# Mutating a nanobody against a glyoxalase-like protein

The starting design is a 119-residue nanobody (VHH) that sits with all three CDRs against a glyoxalase-like domain-containing protein from Actinomycetes.

Starting nanobody: QVQLAETGGGLVQPGGARTLSCAASESINKFLPMGWYRQAPGKPRELVAEISIGDNTNYGDSLKGRFTISRDNAANTVNLQMNNLAPEDTALYYCNAFRFADDELKDYWGQGTQVTVSS

Target: MSEDQTRPVPADESRVRIGGVVIDANDLDLLTGFWSALLGRPVTRREPEWVSLGPDLALQLVPERRTVKNRIHLDLVADDLERASARAARLGASPVGPLHEDLWQVWQDPEGNEFCLCRS

Co-folded model of the target and the binder:
Amino acid sequence: MSEDQTRPVPADESRVRIGGVVIDANDLDLLTGFWSALLGRPVTRREPEWVSLGPDLALQLVPERRTVKNRIHLDLVADDLERASARAARLGASPVGPLHEDLWQVWQDPEGNEFCLCRS
Amino acid sequence: QVQLAETGGGLVQPGGARTLSCAASESINKFLPMGWYRQAPGKPRELVAEISIGDNTNYGDSLKGRFTISRDNAANTVNLQMNNLAPEDTALYYCNAFRFADDELKDYWGQGTQVTVSS
């Protein structure tokens, strides 16, 4: 007979939650324009090195260019993948690799940050 | 203030060719897409061609294969090569550029250049 005892977990009075995602940008206004237009989100806060696009997404000015594959990326759900893909391309994104299983495809924004466009 | 200047318009015979050029007062690499629209008398303005910062192109439905858009970074222009022109191509051709400025998305337009295809 196996005994599955989960050790007691102490009450935790402090929790963490995901507050948002920050996209690093070399040209803050260029990349803000791309993400603002793609997502239909206006600027909600502006600082010299920071732009917020709502409560959970922001862009941050950084000097470092992307040199390796991102290990975290956004999954974006589109109600019409073909039209969303055409729009992303018109805004300056580029596809990376094939459309997987007719459901999702990896893209890069104008500065090479990776994201996925996914069928809903 | 962003300024867009169109050149290359004029009178052309049917079957002829023209290259329109759009010069920008700032680097063309500061805009997301740039492109060409046209408006014939009594008709709405319509997309002719656009090219994104990523070099993806998009053409109006009625223009397949006759028009080509390109970027010339050395000249800082966006160019429209128009071939096999017909009277229905007669229109005022406008350069457009789209970007984020002053915390909002903005379109910029040139004054337009007239292309007239005569018989």
């Amino acid at each position: 007979m196996s005994e599955d005892q989960t050790r007691p977990v102490p009450a935790d009075e402090s929790r963490v939650r995901i507050g948002g995602v920050v996209i690093d940008a070399n040209d803050l206004d260029l990349l803000t324009g791309f993400w603002s237009a793609l997502l239909g989100r206006p600027v909600t806060r502006r600082e010299p090195e920071w732009v917020s696009l709502g409560p959970d997404l922001a862009l941050q000015l950084v000097p470092e260019r992307r040199t390796v594959k991102n290990r975290i990326h956004l999954d974006l759900v589109a109600d019409d993948l073909e039209r969303a893909s055409a729009r992303a391309a018109r805004l300056g994104a580029s596809p990376v690799g094939p459309l997987h299983e007719d459901l999702w495809q990896v893209w890069q924004d104008p500065e090479g940050n990776e994201f996925c466009l996914c069928r809903s | 203030q962003v300024q867009l200047a169109e050149t290359g318009g004029g009178l052309v015979q049917p079957g002829g060719a023209r290259t329109l050029s759009c010069a920008a007062s700032e680097s063309i690499n500061k805009f997301l897409p740039m492109g060409w629209y046209r408006q014939a008398p009594g008709k709405p303005r319509e997309l002719v061609a656009e090219i994104s910062i990523g070099d993806n192109t998009n053409y109006g439905d009625s223009l397949k294969g006759r028009f080509t858009i390109s970027r010339d970074n050395a000249a800082n222009t966006v160019n429209l090569q128009m071939n096999n022109l017909a009277p229905e191509d007669t229109a005022l051709y406008y350069c457009n550029a789209f970007r984020f400025a002053d915390d909002e998305l903005k379109d910029y337009w040139g004054q337009g250049t007239q292309v007239t295809v005569s018989s």

All structures and changes in binding here are predictions, not measurements. Numbering is sequential along each chain, without an antibody scheme.

In the middle of the interface, the nanobody's Leu32, Phe98, Phe100 and Leu105 cover a target helix that includes Leu30, Gly33, Phe34 and Ala37. CDR2 meets another patch, where Ser52 and Asn56 hydrogen-bond to the backbone around target Ala89, and Ile53 rests on target Pro110. Salt bridges join the nanobody's Lys30, Glu50 and Asp103 to the target's Asp27, Arg90 and Arg46, respectively.

Each mutant is made from, and compared with, the best design so far, which I'll call the parent.

## F100D

Putting aspartate at this CDR3 position is predicted to strongly destabilize the complex. The parent's Phe100 lies against target Asp29, Thr32, Gly33 and Val43, whereas the mutant cannot be placed reliably. Losing the nonpolar ring and bringing a negative charge near target Asp29 probably both hurt.

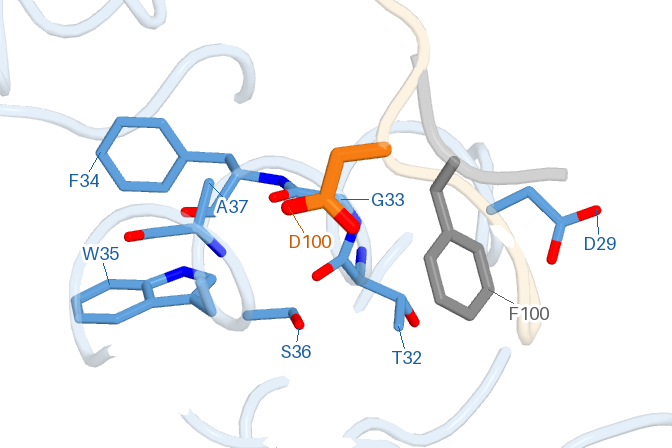
F100D laid onto the parent's pose, with the old side chain in gray, the new one in orange and target residues, including Asp29, Thr32 and Gly33, in blue. Each close-up shows one of several predicted models, with close polar atoms joined by dashes; the description keeps to bonds found in a majority of the models.

## F98Y

F98Y, also in CDR3, leaves predicted stability about the same, so the parent stays. Phe98 sits against target Ala37 and Leu91, while tyrosine only grazes them. Meanwhile, nanobody Asp103 gains contact with target Val43, which may offset the looser fit of the more polar ring.

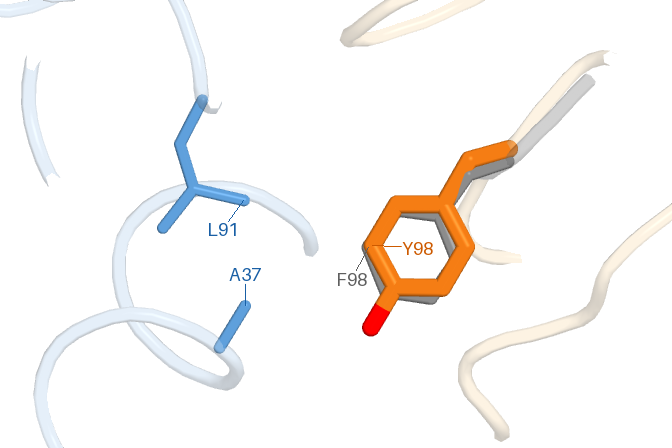
F98Y beside target Ala37 and Leu91.

## G54R

With G54R in CDR2, the complex is predicted to be about as stable as before. Gly54 hardly reaches target Gly92 and Ser94. Arginine lies against target Gly92 and Pro110 and hydrogen-bonds to Gln108 and the Asp109 backbone.

However, nanobody Ser52 loses its hydrogen bond to target Ala89, and nanobody Ile53 comes off target Pro110. The gains and losses seem to cancel, and the mutation is not kept.

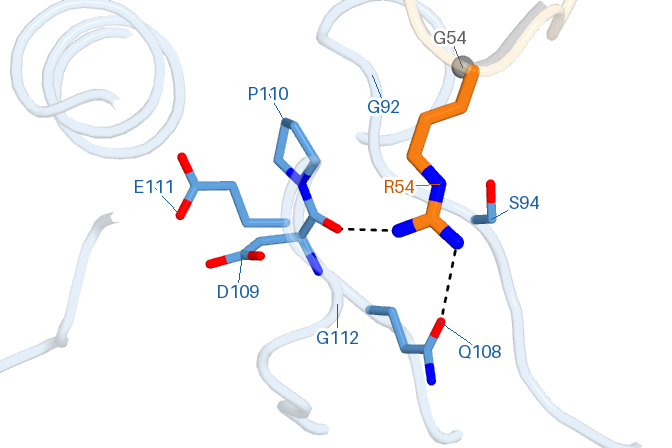
G54R with target Gly92, Gln108, Asp109 and Pro110.

## F100V

Valine in place of Phe100 is predicted to destabilize the complex. The ring reaches from the target helix across to Val43, but this mutant has no dependable pose from which to read contacts. Valine is hydrophobic too, so its short, beta-branched shape is the likelier problem.

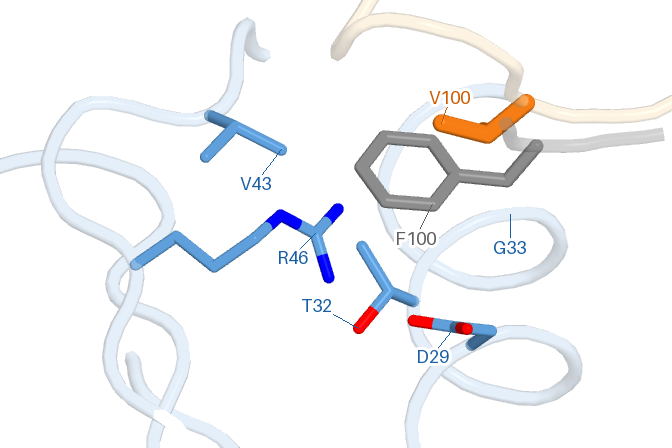
F100V among target Asp29, Thr32, Gly33, Val43 and Arg46.

## N29D

N29D in CDR1 is predicted to stabilize the complex, and this mutant becomes the parent. Asparagine and aspartate both just brush target Leu30, so the contacts don't explain the gain. The mutation adds a negative charge with almost no change in shape.

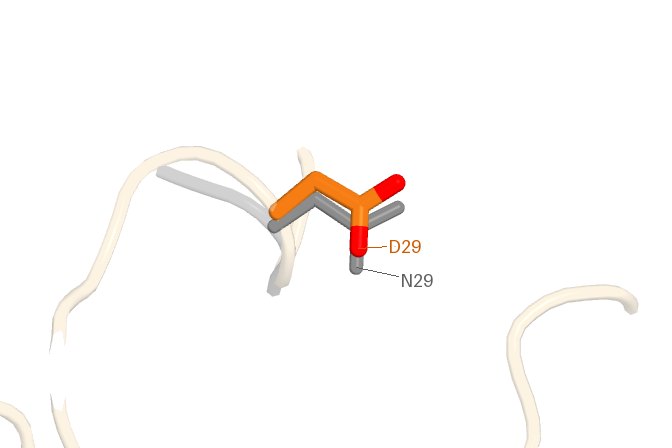
N29D, with no target residue close enough to be drawn.

## D103Q

Changing CDR3's Asp103 to glutamine is predicted to destabilize the complex severely. In the parent, aspartate nestles against target Val43 and Arg46 and forms a salt bridge with that arginine, which sits on a strand. Glutamine makes only faint contact with either, and nanobody Ser52 also loses its packing with target Arg90. The missing charge pair is the likely cause.

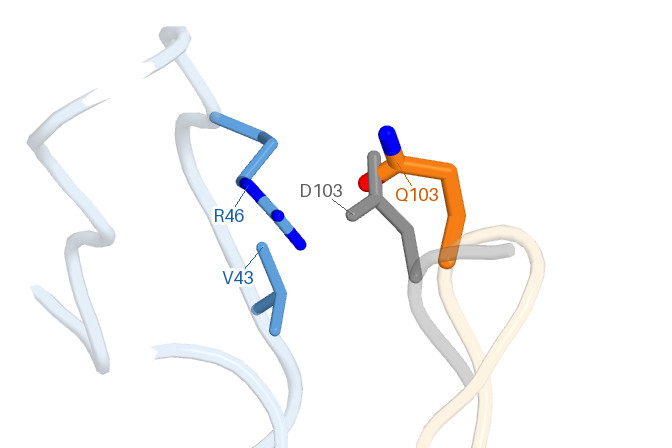
D103Q next to target Val43 and Arg46.

## L105N

The CDR3 mutation L105N is predicted to destabilize the complex. Leucine covers target Gly33 and Ala37. Asparagine stays on Gly33 and hydrogen-bonds to its backbone, but gives up Ala37. A polar group has to shed water to enter an interface, and the new bond apparently doesn't repay that cost and the lost nonpolar contact.

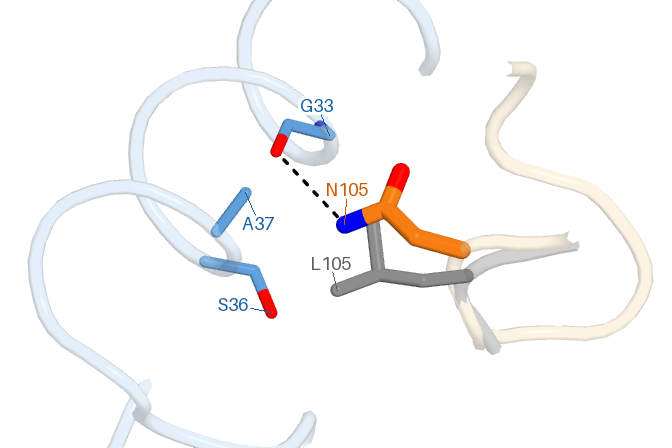
L105N against target Gly33, Ser36 and Ala37.

## D103H

Histidine at position 103 is predicted to destabilize the complex by a wide margin. It still leans on target Arg46, but aspartate's salt bridge and its contact with target Val43 are gone. Together with D103Q, this suggests that a polar neighbor is not enough for this arginine, and that the negative charge matters.

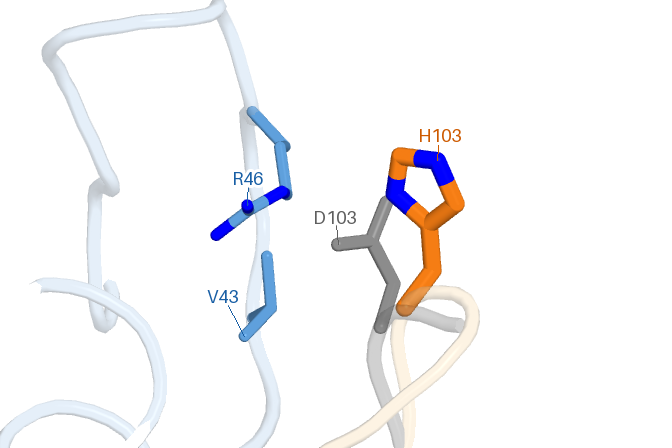
D103H next to target Val43 and Arg46.

## L32M

Swapping CDR1's Leu32 for methionine is predicted to destabilize the complex. Leucine fits against target Leu30, Gly33 and Phe34, while methionine trades Leu30 for Leu91.

Nanobody Pro33 gains contact with target Arg90, but the nanobody's Ile53, Asn58 and Phe98 lose theirs with target Pro110, Arg90 and Ala37, respectively. The longer side chain seems to shift how the whole binding face sits.

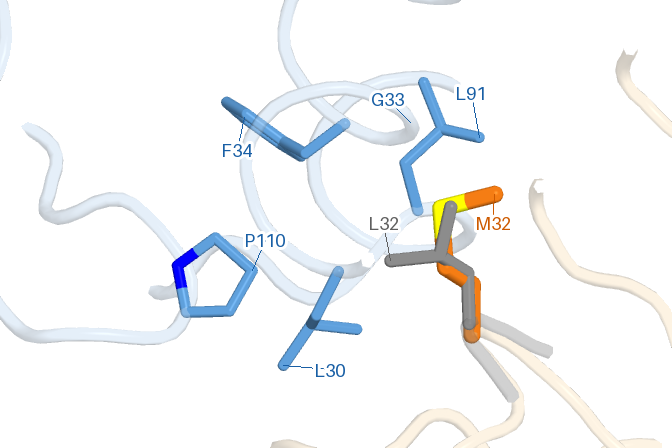
L32M among target Leu30, Gly33, Phe34 and Leu91.

## L32A

Trimming Leu32 to alanine is predicted to greatly destabilize the complex. No trustworthy pose emerges for the mutant. A methyl group presumably cannot fill the space leucine occupies against target Leu30, Gly33 and Phe34. Since methionine also falls short, the site appears sensitive to both size and shape.

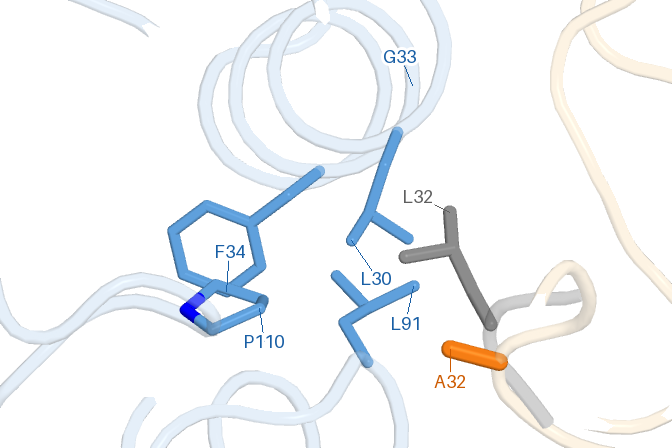
L32A among target Leu30, Gly33, Phe34 and Leu91.

## G54S

Serine at CDR2 position 54 is predicted to stabilize the complex, so G54S joins N29D in the parent. Where glycine only skims the target loop, serine settles against target Gly92 and hydrogen-bonds to its backbone.

Nanobody Ser52 loses its hydrogen bond to target Ala89 and its packing with target Arg90. Unlike arginine, though, serine leaves nanobody Ile53 on target Pro110, which may be why this trade pays off.

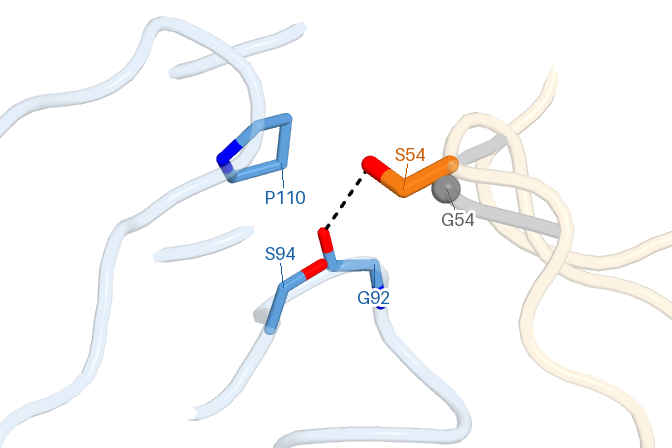
G54S with target Gly92, Ser94 and Pro110.

## S52Q

S52Q in CDR2 is predicted to destabilize the complex sharply. In this parent, Ser52 has only glancing contact with target Ala89 through Gly92, yet the glutamine mutant cannot be positioned with confidence. There may simply be no room for a longer side chain. A residue with little contact can still matter by being small.

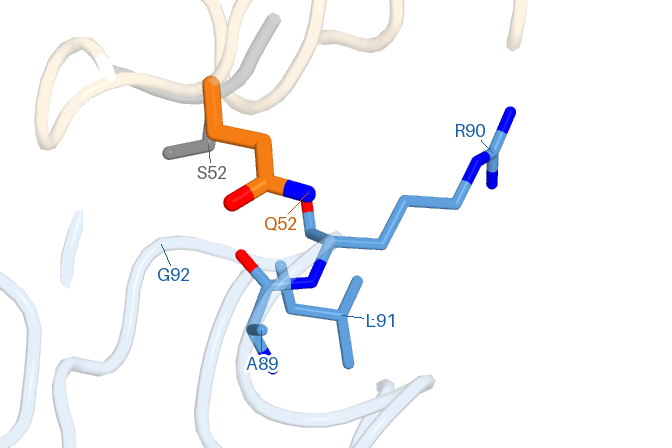
S52Q beside target Ala89, Arg90, Leu91 and Gly92.

## F100G

Removing the side chain with F100G is predicted to strongly destabilize the complex. Of the ring's contacts with target Asp29, Thr32, Gly33 and Val43, only a light touch on Gly33 remains. The uncovered patch probably accounts for the loss, and glycine may also make CDR3 floppier.

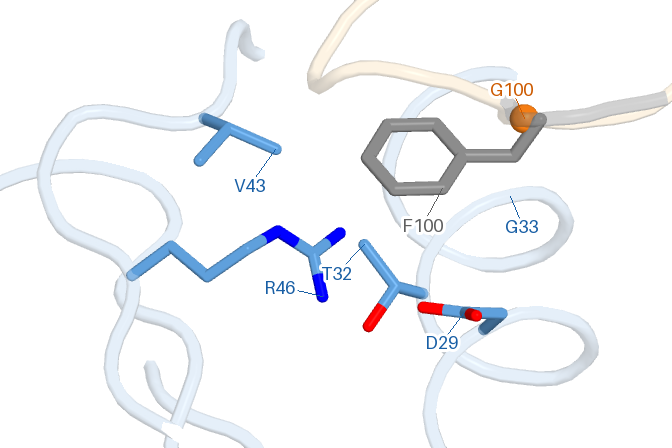
F100G with target Asp29, Thr32, Gly33 and Val43.

## F100L

Leucine at position 100 is predicted to stabilize the complex, making N29D/G54S/F100L the parent. It keeps phenylalanine's contacts with target Thr32 and Val43 and drops those with Asp29 and Gly33.

Reduced contact doesn't itself explain an improvement. My reading is that leucine supplies the nonpolar reach that glycine, valine and aspartate lack, while fitting more easily than a rigid ring.

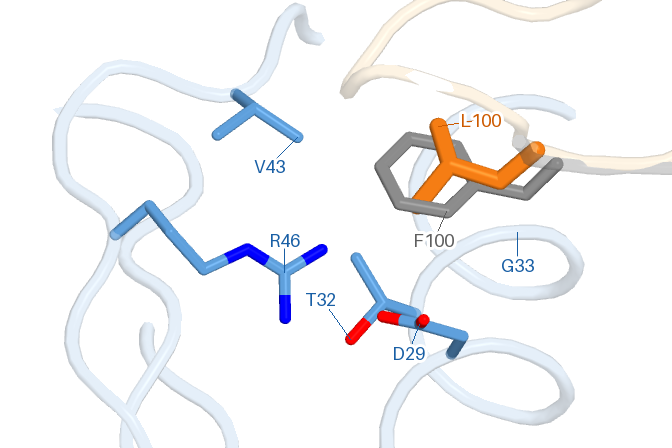
F100L with target Asp29, Thr32, Gly33 and Val43.

## P33H

Replacing CDR1's Pro33 with histidine is predicted to stabilize the complex, and the mutation is carried forward. Proline just reaches target Arg90, and histidine makes similarly light contact with Arg90 and Leu91.

Elsewhere, nanobody Leu100 gains contact with target Gly33, while nanobody Leu105 loses contact with target Ser36. A small resettling of the loops could be responsible, but the direct contacts offer no clear reason.

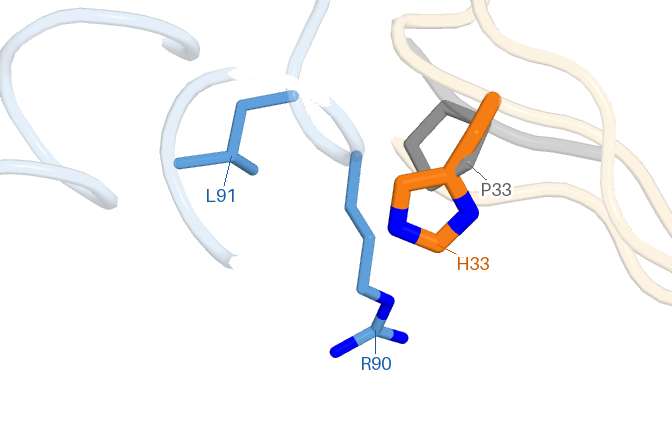
P33H near target Arg90 and Leu91.

## F31K

The CDR1 mutation F31K is predicted to destabilize the complex heavily. Phe31 scarcely meets target Leu30, and the mutant's placement is uncertain, so contacts tell us little. The ring may support the loop that presents the nanobody's Lys30 and Leu32, or an added positive charge may be unwelcome here.

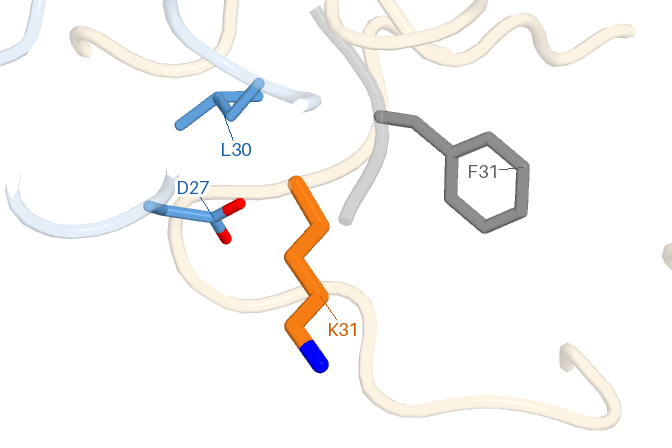
F31K laid onto the parent's pose, near target Asp27 and Leu30.

## D29E

Lengthening nanobody Asp29 to glutamate makes no appreciable difference to predicted stability, and the parent keeps aspartate. Both have only marginal contact with target Leu30. That fits the idea that the gain over asparagine comes from charge more than from a precise fit, though no partner for the charge is evident.

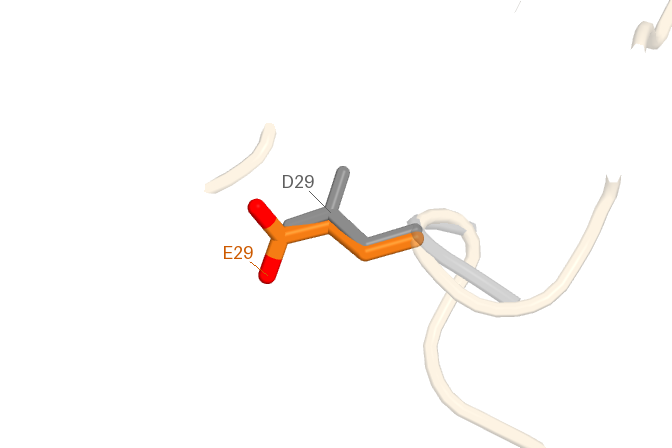
D29E, with no target residue near enough to be shown.

## L105G

Cutting CDR3's Leu105 back to glycine is predicted to destabilize the complex. Leucine lies over target Gly33 and Ala37, whereas glycine has no persistent contact with the target. The nanobody's Phe98 and Leu100 also come off target Ala37 and Val43, respectively, suggesting that Leu105 helps hold its neighbors in place.

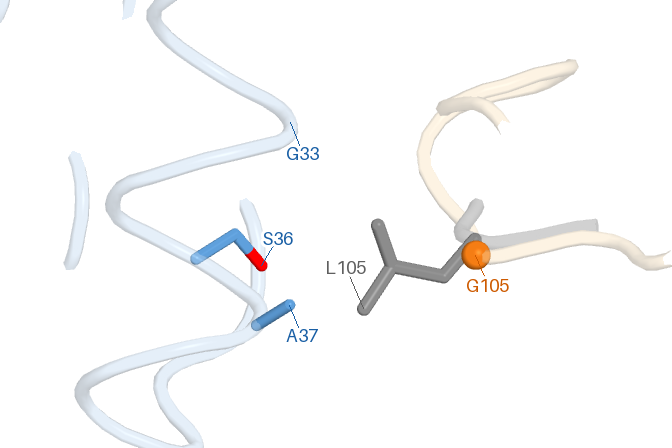
L105G against target Gly33, Ser36 and Ala37.

## N29D/P33H/G54S/F100L

The best design carries N29D/P33H/G54S/F100L. Together, these mutations are predicted to greatly stabilize the complex relative to the start, and the interface is modelled with confidence.

Final nanobody: QVQLAETGGGLVQPGGARTLSCAASESIDKFLHMGWYRQAPGKPRELVAEISISDNTNYGDSLKGRFTISRDNAANTVNLQMNNLAPEDTALYYCNAFRLADDELKDYWGQGTQVTVSS

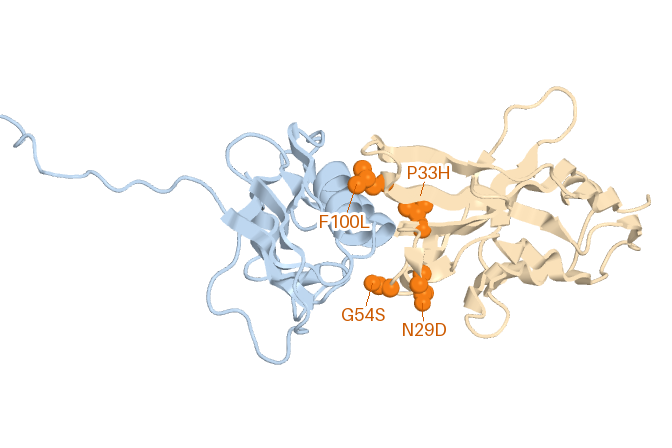
The whole final complex, with the target in pale blue, the nanobody in pale orange and the N29D/P33H/G54S/F100L side chains as orange spheres.

## What this target wants from a binder

The predictions favor well-fitted hydrophobic side chains over the target helix around Gly33 and the nearby Val43 and Leu91. On the nanobody, that means leucine at 32, 100 and 105, and an aromatic ring at 98, where phenylalanine and tyrosine fare alike.

Around that core, they favor nanobody Asp103 paired with target Arg46. The salt bridges from nanobody Lys30 and Glu50 to target Asp27 and Arg90 persist too, although no mutant tests them.

In CDR2, the preference is for small polar residues: serine at 52, and serine at 54 to bond with the backbone of target Gly92. Nanobody Ile53 stays on target Pro110, and nanobody Asn56 keeps its bonds to the backbone of target Ala89 and Ala93, both untested. In CDR1, an acidic residue at 29, phenylalanine at 31 and histidine at 33 are favored despite little direct contact.

The predictions argue against shortening or lengthening the nanobody's Leu32, putting short or acidic residues at 100, removing the charge at 103, or making 105 polar or tiny. They also disfavor lysine at 31 and glutamine at 52, so don't assume that a position with little target contact is free to change.